A methionine sat near the start of one helix in the target, a glycosyl transferase family 28 C-terminal domain-containing protein from Cellvibrionales. The site around it combined greasy helical surfaces, scattered charges and polar loops.

The target sequence was: MIFVSVGTQLPFERLIRSMDFWSEENPDKEVFAQVGKTDYTPCFMAFSEKLSPAEYTEKVNNADLIVSHVGMGTIITGLEHFKKMILMPRLAEMGEHRNDHQLGTAEKFSHIDSIVIVNSEYELKEAIDEHLSETRNNSVSTNVRTSPELINKLRDFIKTG

The starting design, a 63-residue minibinder, was: MSKEVVEILKVAYNLAKAGKYKEAEKLASEVLKEARKYMPEEDPEFKAISALFDNAIKNPDDQ

A model of the two together, with the target as the first chain:
Amino acid sequence: MIFVSVGTQLPFERLIRSMDFWSEENPDKEVFAQVGKTDYTPCFMAFSEKLSPAEYTEKVNNADLIVSHVGMGTIITGLEHFKKMILMPRLAEMGEHRNDHQLGTAEKFSHIDSIVIVNSEYELKEAIDEHLSETRNNSVSTNVRTSPELINKLRDFIKTG
Amino acid sequence: MSKEVVEILKVAYNLAKAGKYKEAEKLASEVLKEARKYMPEEDPEFKAISALFDNAIKNPDDQ
């Protein structure tokens, strides 16, 4: 299942329309979207305006892929649940956000193996297609050069809480 | 990204949401201080960790 979310504060019709069009082209793929308060009604995917905290957690757990904006709540939840994320930054020029902080930050997240940044419907479709082609060829999570000493120090820090 | 970093990130994020910015910044500083002992600041992993904590603290309402 692909889980689409737009956060709790602002609509993101560009993302929702893009995923609805993708769903029309891929009717055998299950898509569920948390769309927020919006004038756009999806035609080809299941959706809800809001999710309870329990419903949100269930969607994340059942997701094979998360598609969202560059929101920290979504990013932290996806990282915590080891989910691949395709993130589209909101743009101030399109009225999607007050400023371009999501755009300015997004490139820094592109170094995280589980995160792909997309800026258009075309890039979104390509990123989803690439993800679906990779699922049978999943690499082991050995992409970290993190020192064992750093991991042990952080683990000790967690335990004292 | 290590689960230990993500766990501390979640704590810092929740502190910032509660308005406890100094406490959140202290956690971020501790993680980055330890990370600098094992990787250069130019390392993509260091940059990613730094950006995650910075945004979690500065944009806690952007869910």

The binder's first and third helices met around that methionine, the target's Met72. Its first and second helices also lay against the target's C-terminal helix, and its tail reached toward the target's His101. Every structure and outcome here is a prediction, with no experimental measurement behind it. Each mutant was built on and compared with the incumbent, the best design so far.

The first mutant changed the binder's Glu34 to Asp and Asn59 to Asp. Glu34, in the second helix, had rested on target Lys153, and Asn59, in the tail, on target His101. The predicted outcome was a large loss of affinity. Asp59 hydrogen-bonded to that histidine and Asp34 to target Ser147, but the binder shifted and its Glu4 lost a salt bridge to target Arg155. The new bonds apparently did not repay the displacement.

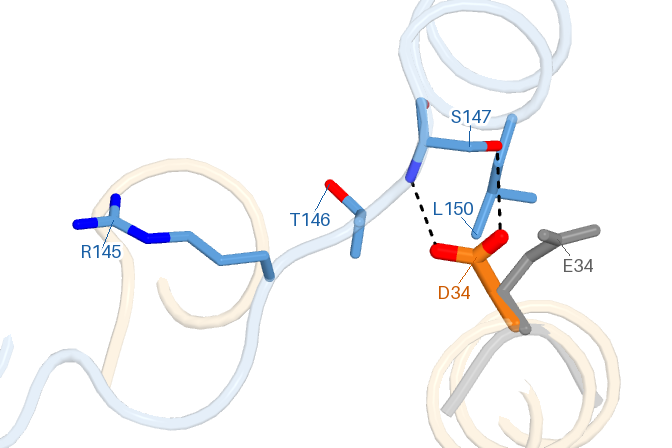
Glu34 to Asp near target Arg145, Thr146, Ser147 and Leu150, with the old binder laid onto the new pose, the old side chain gray, the new one orange and target residues blue. Throughout, dashed lines are the polar contacts of just the one model drawn; the text follows the consensus of the predictions, so the two can differ.

In the third helix, Ala51 to Leu was paired with Leu52 to Thr. Ala51 had touched target Lys108 and Phe109, and Leu52 target Leu79, Phe109 and Ile112. When both were introduced, the modeled complex was far weaker, with no reliable binding position. Crowding at 51 or lost hydrophobic surface at 52 could have been responsible.

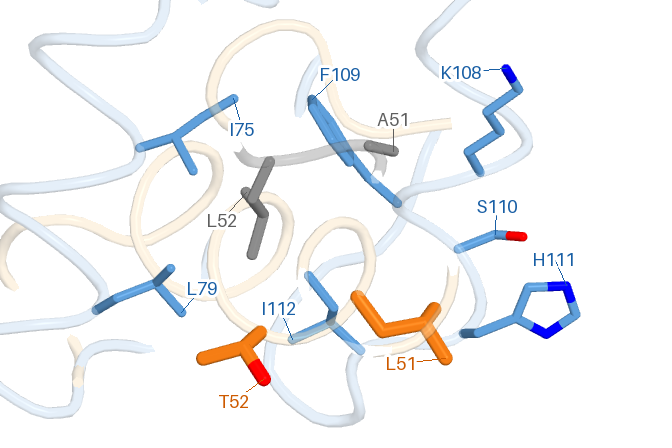
Ala51 to Leu and Leu52 to Thr, laid onto the earlier pose, near target Leu79, Phe109 and Ile112.

Tyr38 to Thr removed a second-helix ring that had lain across target Ser147, Glu149 and Leu150. Introduced into the binder, it gave a severely compromised predicted affinity. Threonine reached only Glu149, and the binder's Glu4 and Glu7 slipped off target Ile158, suggesting that the ring had steadied this whole side of the interface.

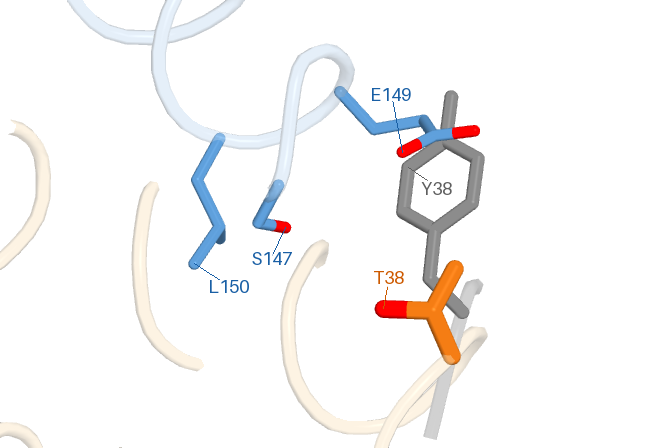
Tyr38 to Thr beside target Ser147, Glu149 and Leu150.

Glu4 to Ile came with Glu34 to Asp. Besides its salt bridge, Glu4 in the first helix had leaned on target Leu154 and Ile158, while Glu34 had met target Lys153. As modeled, the pair appeared to impair binding greatly. Ile4 kept only Leu154, Asp34 grazed target Leu150, and the binder's Ile8 left target Phe157. The hold on the C-terminal helix had probably loosened.

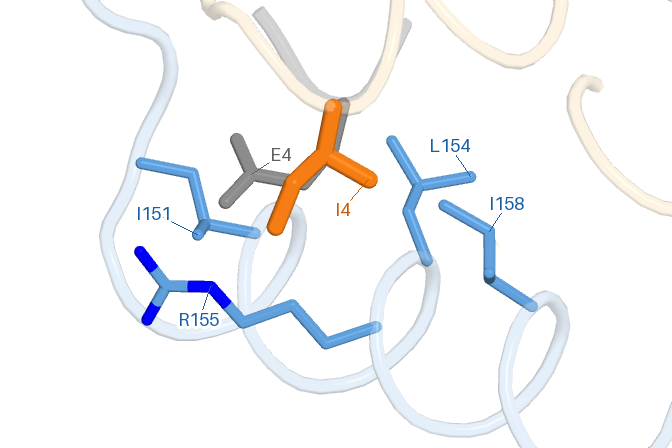
Glu4 to Ile beside target Ile151, Leu154, Arg155 and Ile158.

Asp62 to Ile altered a tail residue that had hydrogen-bonded to target His101 and Gln102 and, backbone to backbone, to Met72. The prediction was a steep loss of affinity, and the binder could not be placed with confidence. Isoleucine's side chain cannot form hydrogen bonds, which likely made it a poor guest in this polar corner.

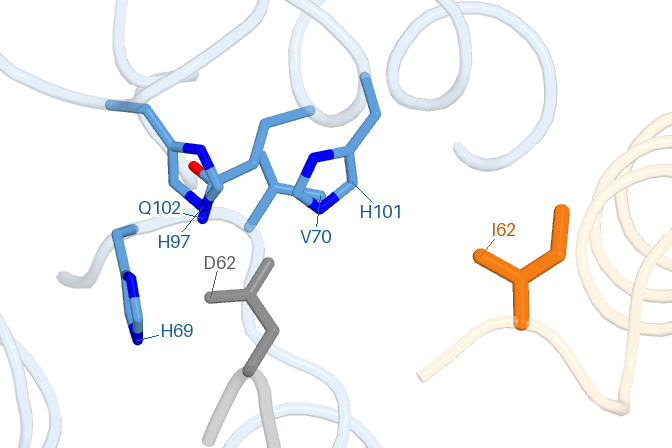
Asp62 to Ile, laid onto the earlier pose, near target His97, His101 and Gln102.

The next mutant combined Glu4 to Arg with Asn55 to Arg. Glu4 had paired with target Arg155, and Asn55, in the third helix, had nestled against target Met72, Thr105 and Phe109. With both arginines in, the computed complex was much weaker and its geometry uncertain. Charge repulsion at 4 and excess bulk at 55 were both plausible causes.

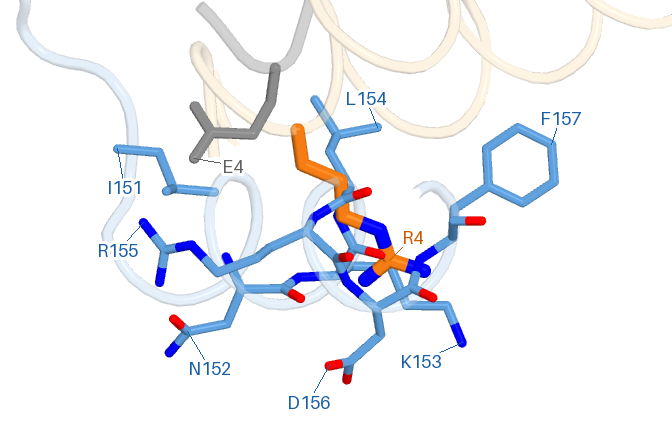
Glu4 to Arg, laid onto the earlier pose, near target Ile151, Leu154 and Arg155.

Leu27 to Ser and Asn59 to Ser shortened side chains that had touched target Phe157 and His101, respectively. Together they gave a badly compromised predicted affinity, and no dependable structure emerged. Serine in the second helix presumably offered the phenylalanine ring little to rest on, although its effect was not isolated.

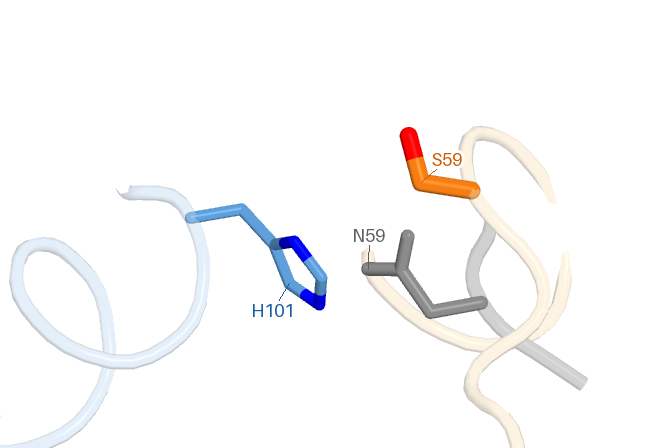
Asn59 to Ser, laid onto the earlier pose, beside target His101.

Leu52 to Phe, on its own, replaced the residue seated among target Leu79, Phe109 and Ile112. In the model it appeared to impair binding sharply, leaving the binder's placement in doubt. Being hydrophobic was evidently insufficient here, and a broad, rigid ring may not have fitted the space.

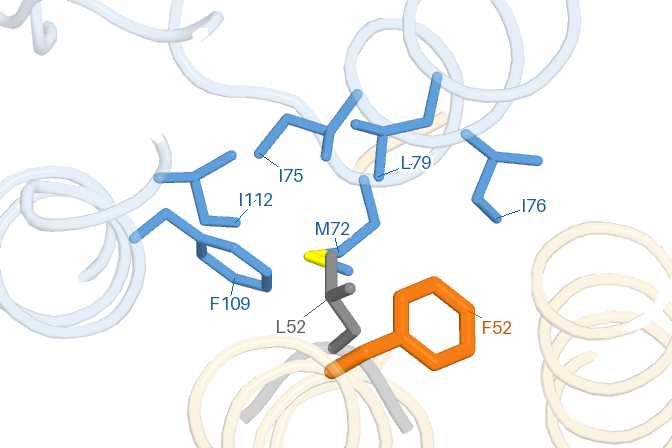
Leu52 to Phe among target Met72, Ile75, Ile76, Leu79, Phe109 and Ile112.

Glu45 to Arg was joined by Asp62 to Asn. Glu45, in the third helix, had hydrogen-bonded to target Thr146, and Asp62 to target His101 and Gln102. The computed result was a large loss of affinity, with no settled arrangement. Asparagine keeps aspartate's shape but trades an acceptor for a donor, and arginine reverses glutamate's charge, so either could have disrupted hydrogen bonding.

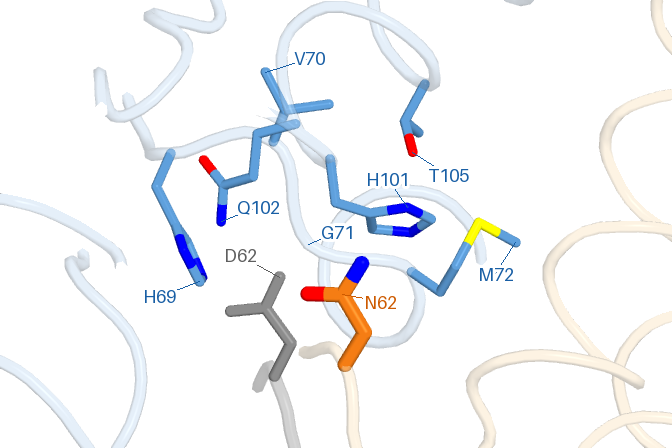
Asp62 to Asn near target Met72, His101 and Gln102.

Lys3 to Arg and Ala48 to Lys followed. Lys3 had made no lasting contact, while Ala48, in the third helix, had sat against target Ile112. When they were introduced, the predicted complex was far weaker and poorly defined. The likelier culprit was Lys48, a long, charged residue where a methyl group had met a hydrophobic surface.

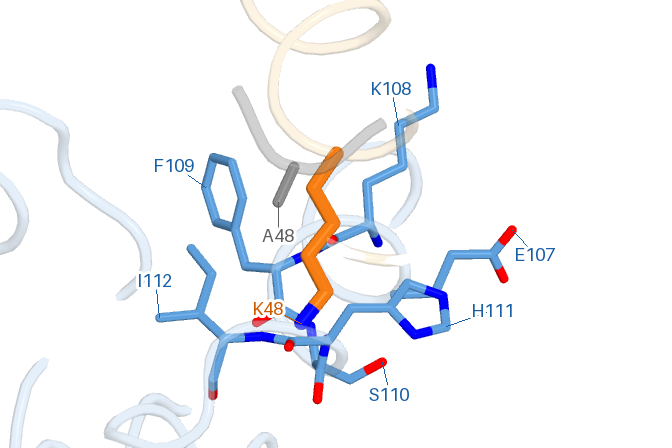
Ala48 to Lys, laid onto the earlier pose, near target Lys108, His111 and Ile112.

Glu4 to Phe was a lone mutation at the position facing target Leu154, Arg155 and Ile158. It gave a greatly reduced predicted affinity and no trustworthy pose. Despite the greasy neighbors, a ring did not substitute for glutamate, perhaps because it could not supply the salt bridge.

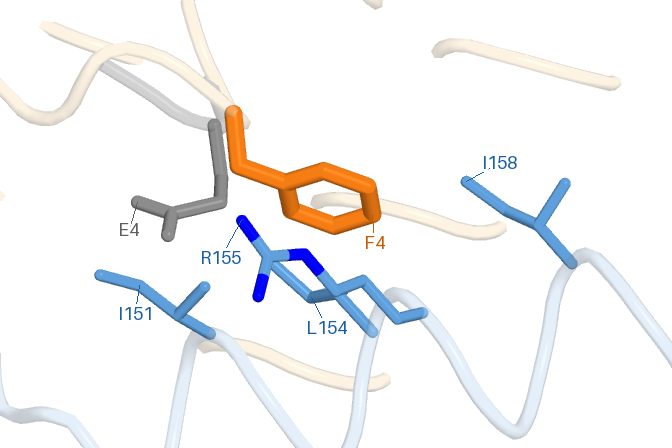
Glu4 to Phe beside target Ile151, Leu154, Arg155 and Ile158.

Glu7 to Phe and Asn59 to Phe put rings in the first helix and tail, where the old residues had touched target Ile158 and His101, respectively. Modeled together, they appeared to leave binding about the same. Each ring kept its predecessor's partner, suggesting that these positions had room for bulk. The starting design remained the incumbent.

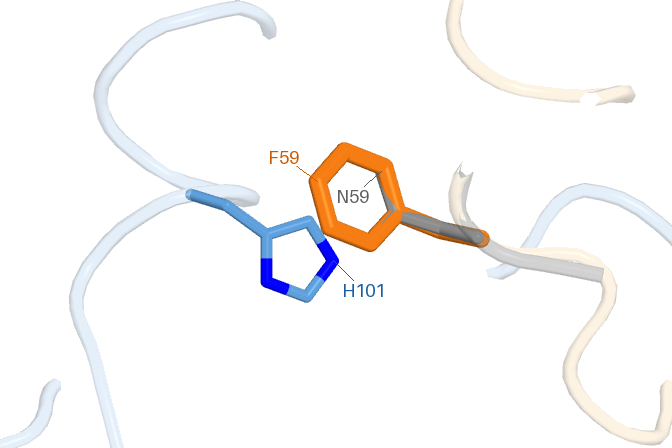
Asn59 to Phe beside target His101.

Glu7 to Val and Glu45 to Tyr replaced the acids that had leaned on target Ile158 and bonded to target Thr146. The predicted outcome was a heavy loss of affinity, without a clear binding position. Since position 7 had just accepted a hydrophobic residue, suspicion fell on Tyr45, though valine is also a poor helix former.

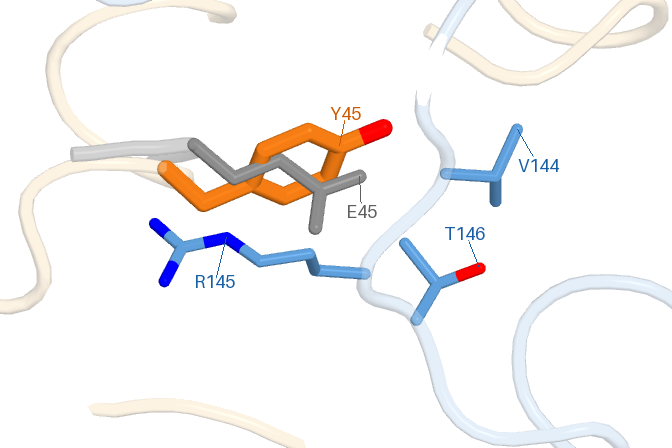
Glu45 to Tyr near target Val144, Arg145 and Thr146.

Lys3 to Glu was combined with Leu52 to Met. Lys3 had no steady partner, whereas Leu52 had touched target Leu79, Phe109 and Ile112. With both introduced, the modeled complex was much weaker. Its structure was too uncertain to show whether the charge reversal or the longer side chain was responsible.

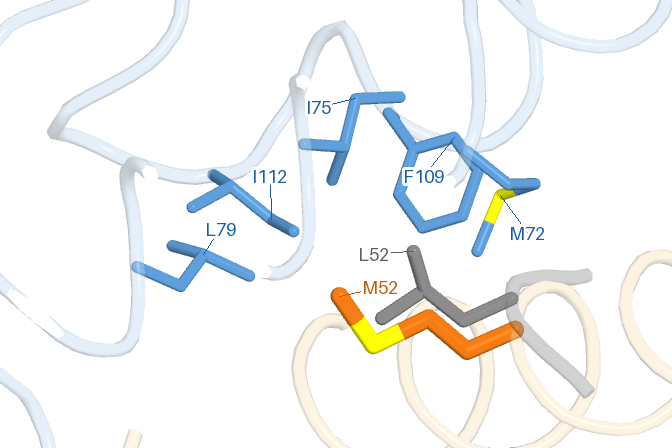
Leu52 to Met among target Met72, Ile75, Leu79, Phe109 and Ile112.

Glu7 to Asp came with Ala35 to Leu. Glu7 had rested on target Ile158, and Ala35, in the second helix, had only brushed target Leu150. Introduced into the binder, they gave an improved predicted affinity, and this mutant became the incumbent. Leu35 now packed against Leu150, while Asp7 kept Ile158 but sat near the like charge of target Glu80. The binder's Leu52 also traded target Leu79 for Met72. Filling the hydrophobic gap at 35 seemed the likelier benefit, though neither mutation was tested alone.

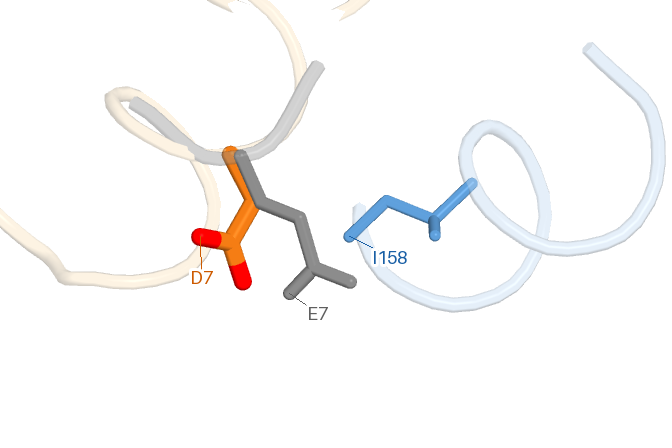
Glu7 to Asp beside target Ile158.

Tyr38 to Thr was then made in this incumbent, where the ring had touched target Ser147 and Leu150. In the model it appeared to leave binding essentially unaffected, and it was not kept. Thr38 had no lasting contact, but the binder's Ser2 bonded to target Thr146 and its Leu27 met target Phe157. The same mutation had been very costly earlier, so Leu35 may have taken over the job of covering Leu150.

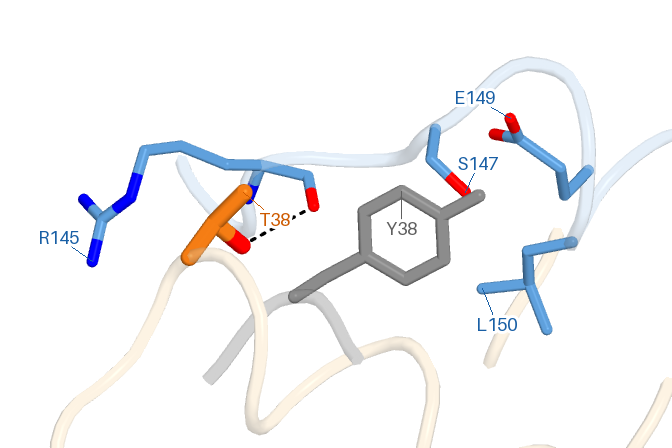
Tyr38 to Thr near target Arg145, Ser147, Glu149 and Leu150.

Asn59 to Tyr changed the tail residue lying against target His101. The predicted outcome was a gain of affinity, and Tyr59 joined Asp7 and Leu35 in the incumbent. The tyrosine kept the histidine contact, binder Leu27 and Asn55 picked up target Phe157 and Thr105, and Asp7 drew away from target Glu80 and Ile158. A ring may cover histidine better than an amide does. Phenylalanine had brought no gain here, but it lacked the hydroxyl and came with another mutation in an earlier design.

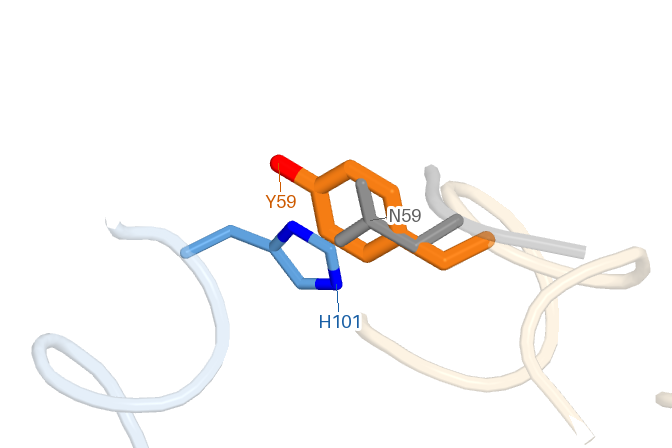
Asn59 to Tyr beside target His101.

Val11 to Gln was paired with Leu52 to Met. Val11, in the first helix, had no regular target contact, and Leu52 had been touching target Met72, Phe109 and Ile112. When both were introduced, the predicted complex was tighter, and both were kept. Met52 held those partners and added target Ile75 and Leu79, while Gln11 skimmed target Phe157, Ile158 and Gly161. Binder Leu9 and Ala56 closed in on Met72, although Asp62 lost its backbone bond to it. Flexible methionine may have fitted where phenylalanine could not. Yet it had fared badly alongside Glu3 in the starting design, so any benefit probably depended on context, and Gln11 may have contributed.

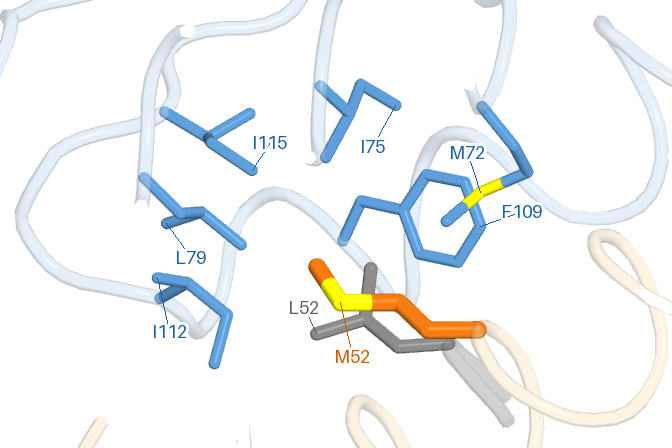
Leu52 to Met among target Met72, Ile75, Leu79, Phe109, Ile112 and Ile115.

That mutant was the best design overall, with a confidently modeled interface and far better predicted binding than the start. It carried Glu7 to Asp, Val11 to Gln, Ala35 to Leu, Leu52 to Met and Asn59 to Tyr.

Its sequence was: MSKEVVDILKQAYNLAKAGKYKEAEKLASEVLKELRKYMPEEDPEFKAISAMFDNAIKYPDDQ

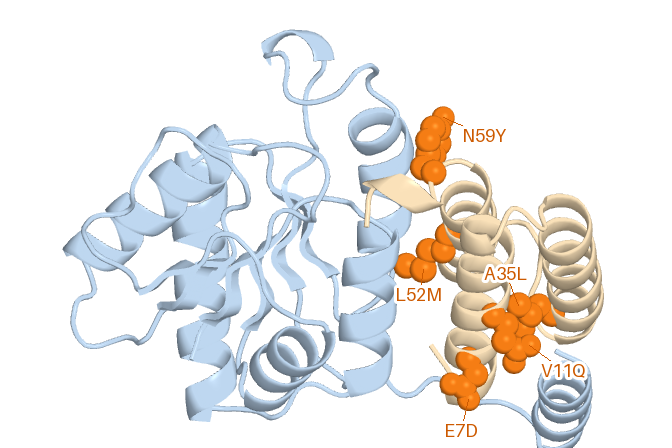
The whole final complex, with the target pale blue, the binder pale orange and side chains that differ from the start as orange spheres.

The predictions favored a binder with a closely fitted hydrophobic center. Its Leu9, Tyr13 and Met52 gathered around target Met72, with position 52 suited to leucine or, in a compatible setting, methionine. Small residues at 48 and 51 lay against target Ile112 and Phe109. Along the target's C-terminal helix, binder Ile8 and Leu27 covered Phe157, and Leu150 seemed to need a sizable partner at binder position 35 or 38.

At the edges, the predictions favored glutamate at 4 for target Arg155, tyrosine at 59 for target His101, and aspartate at 62 for target His97, His101 and Gln102. The clearest things to avoid were phenylalanine at 4 or 52, isoleucine at 62, and shrinking Tyr38 while position 35 was still small. Long, positively charged residues at 45, 48 and 55 also looked unfavorable, though each was tried only alongside another mutation.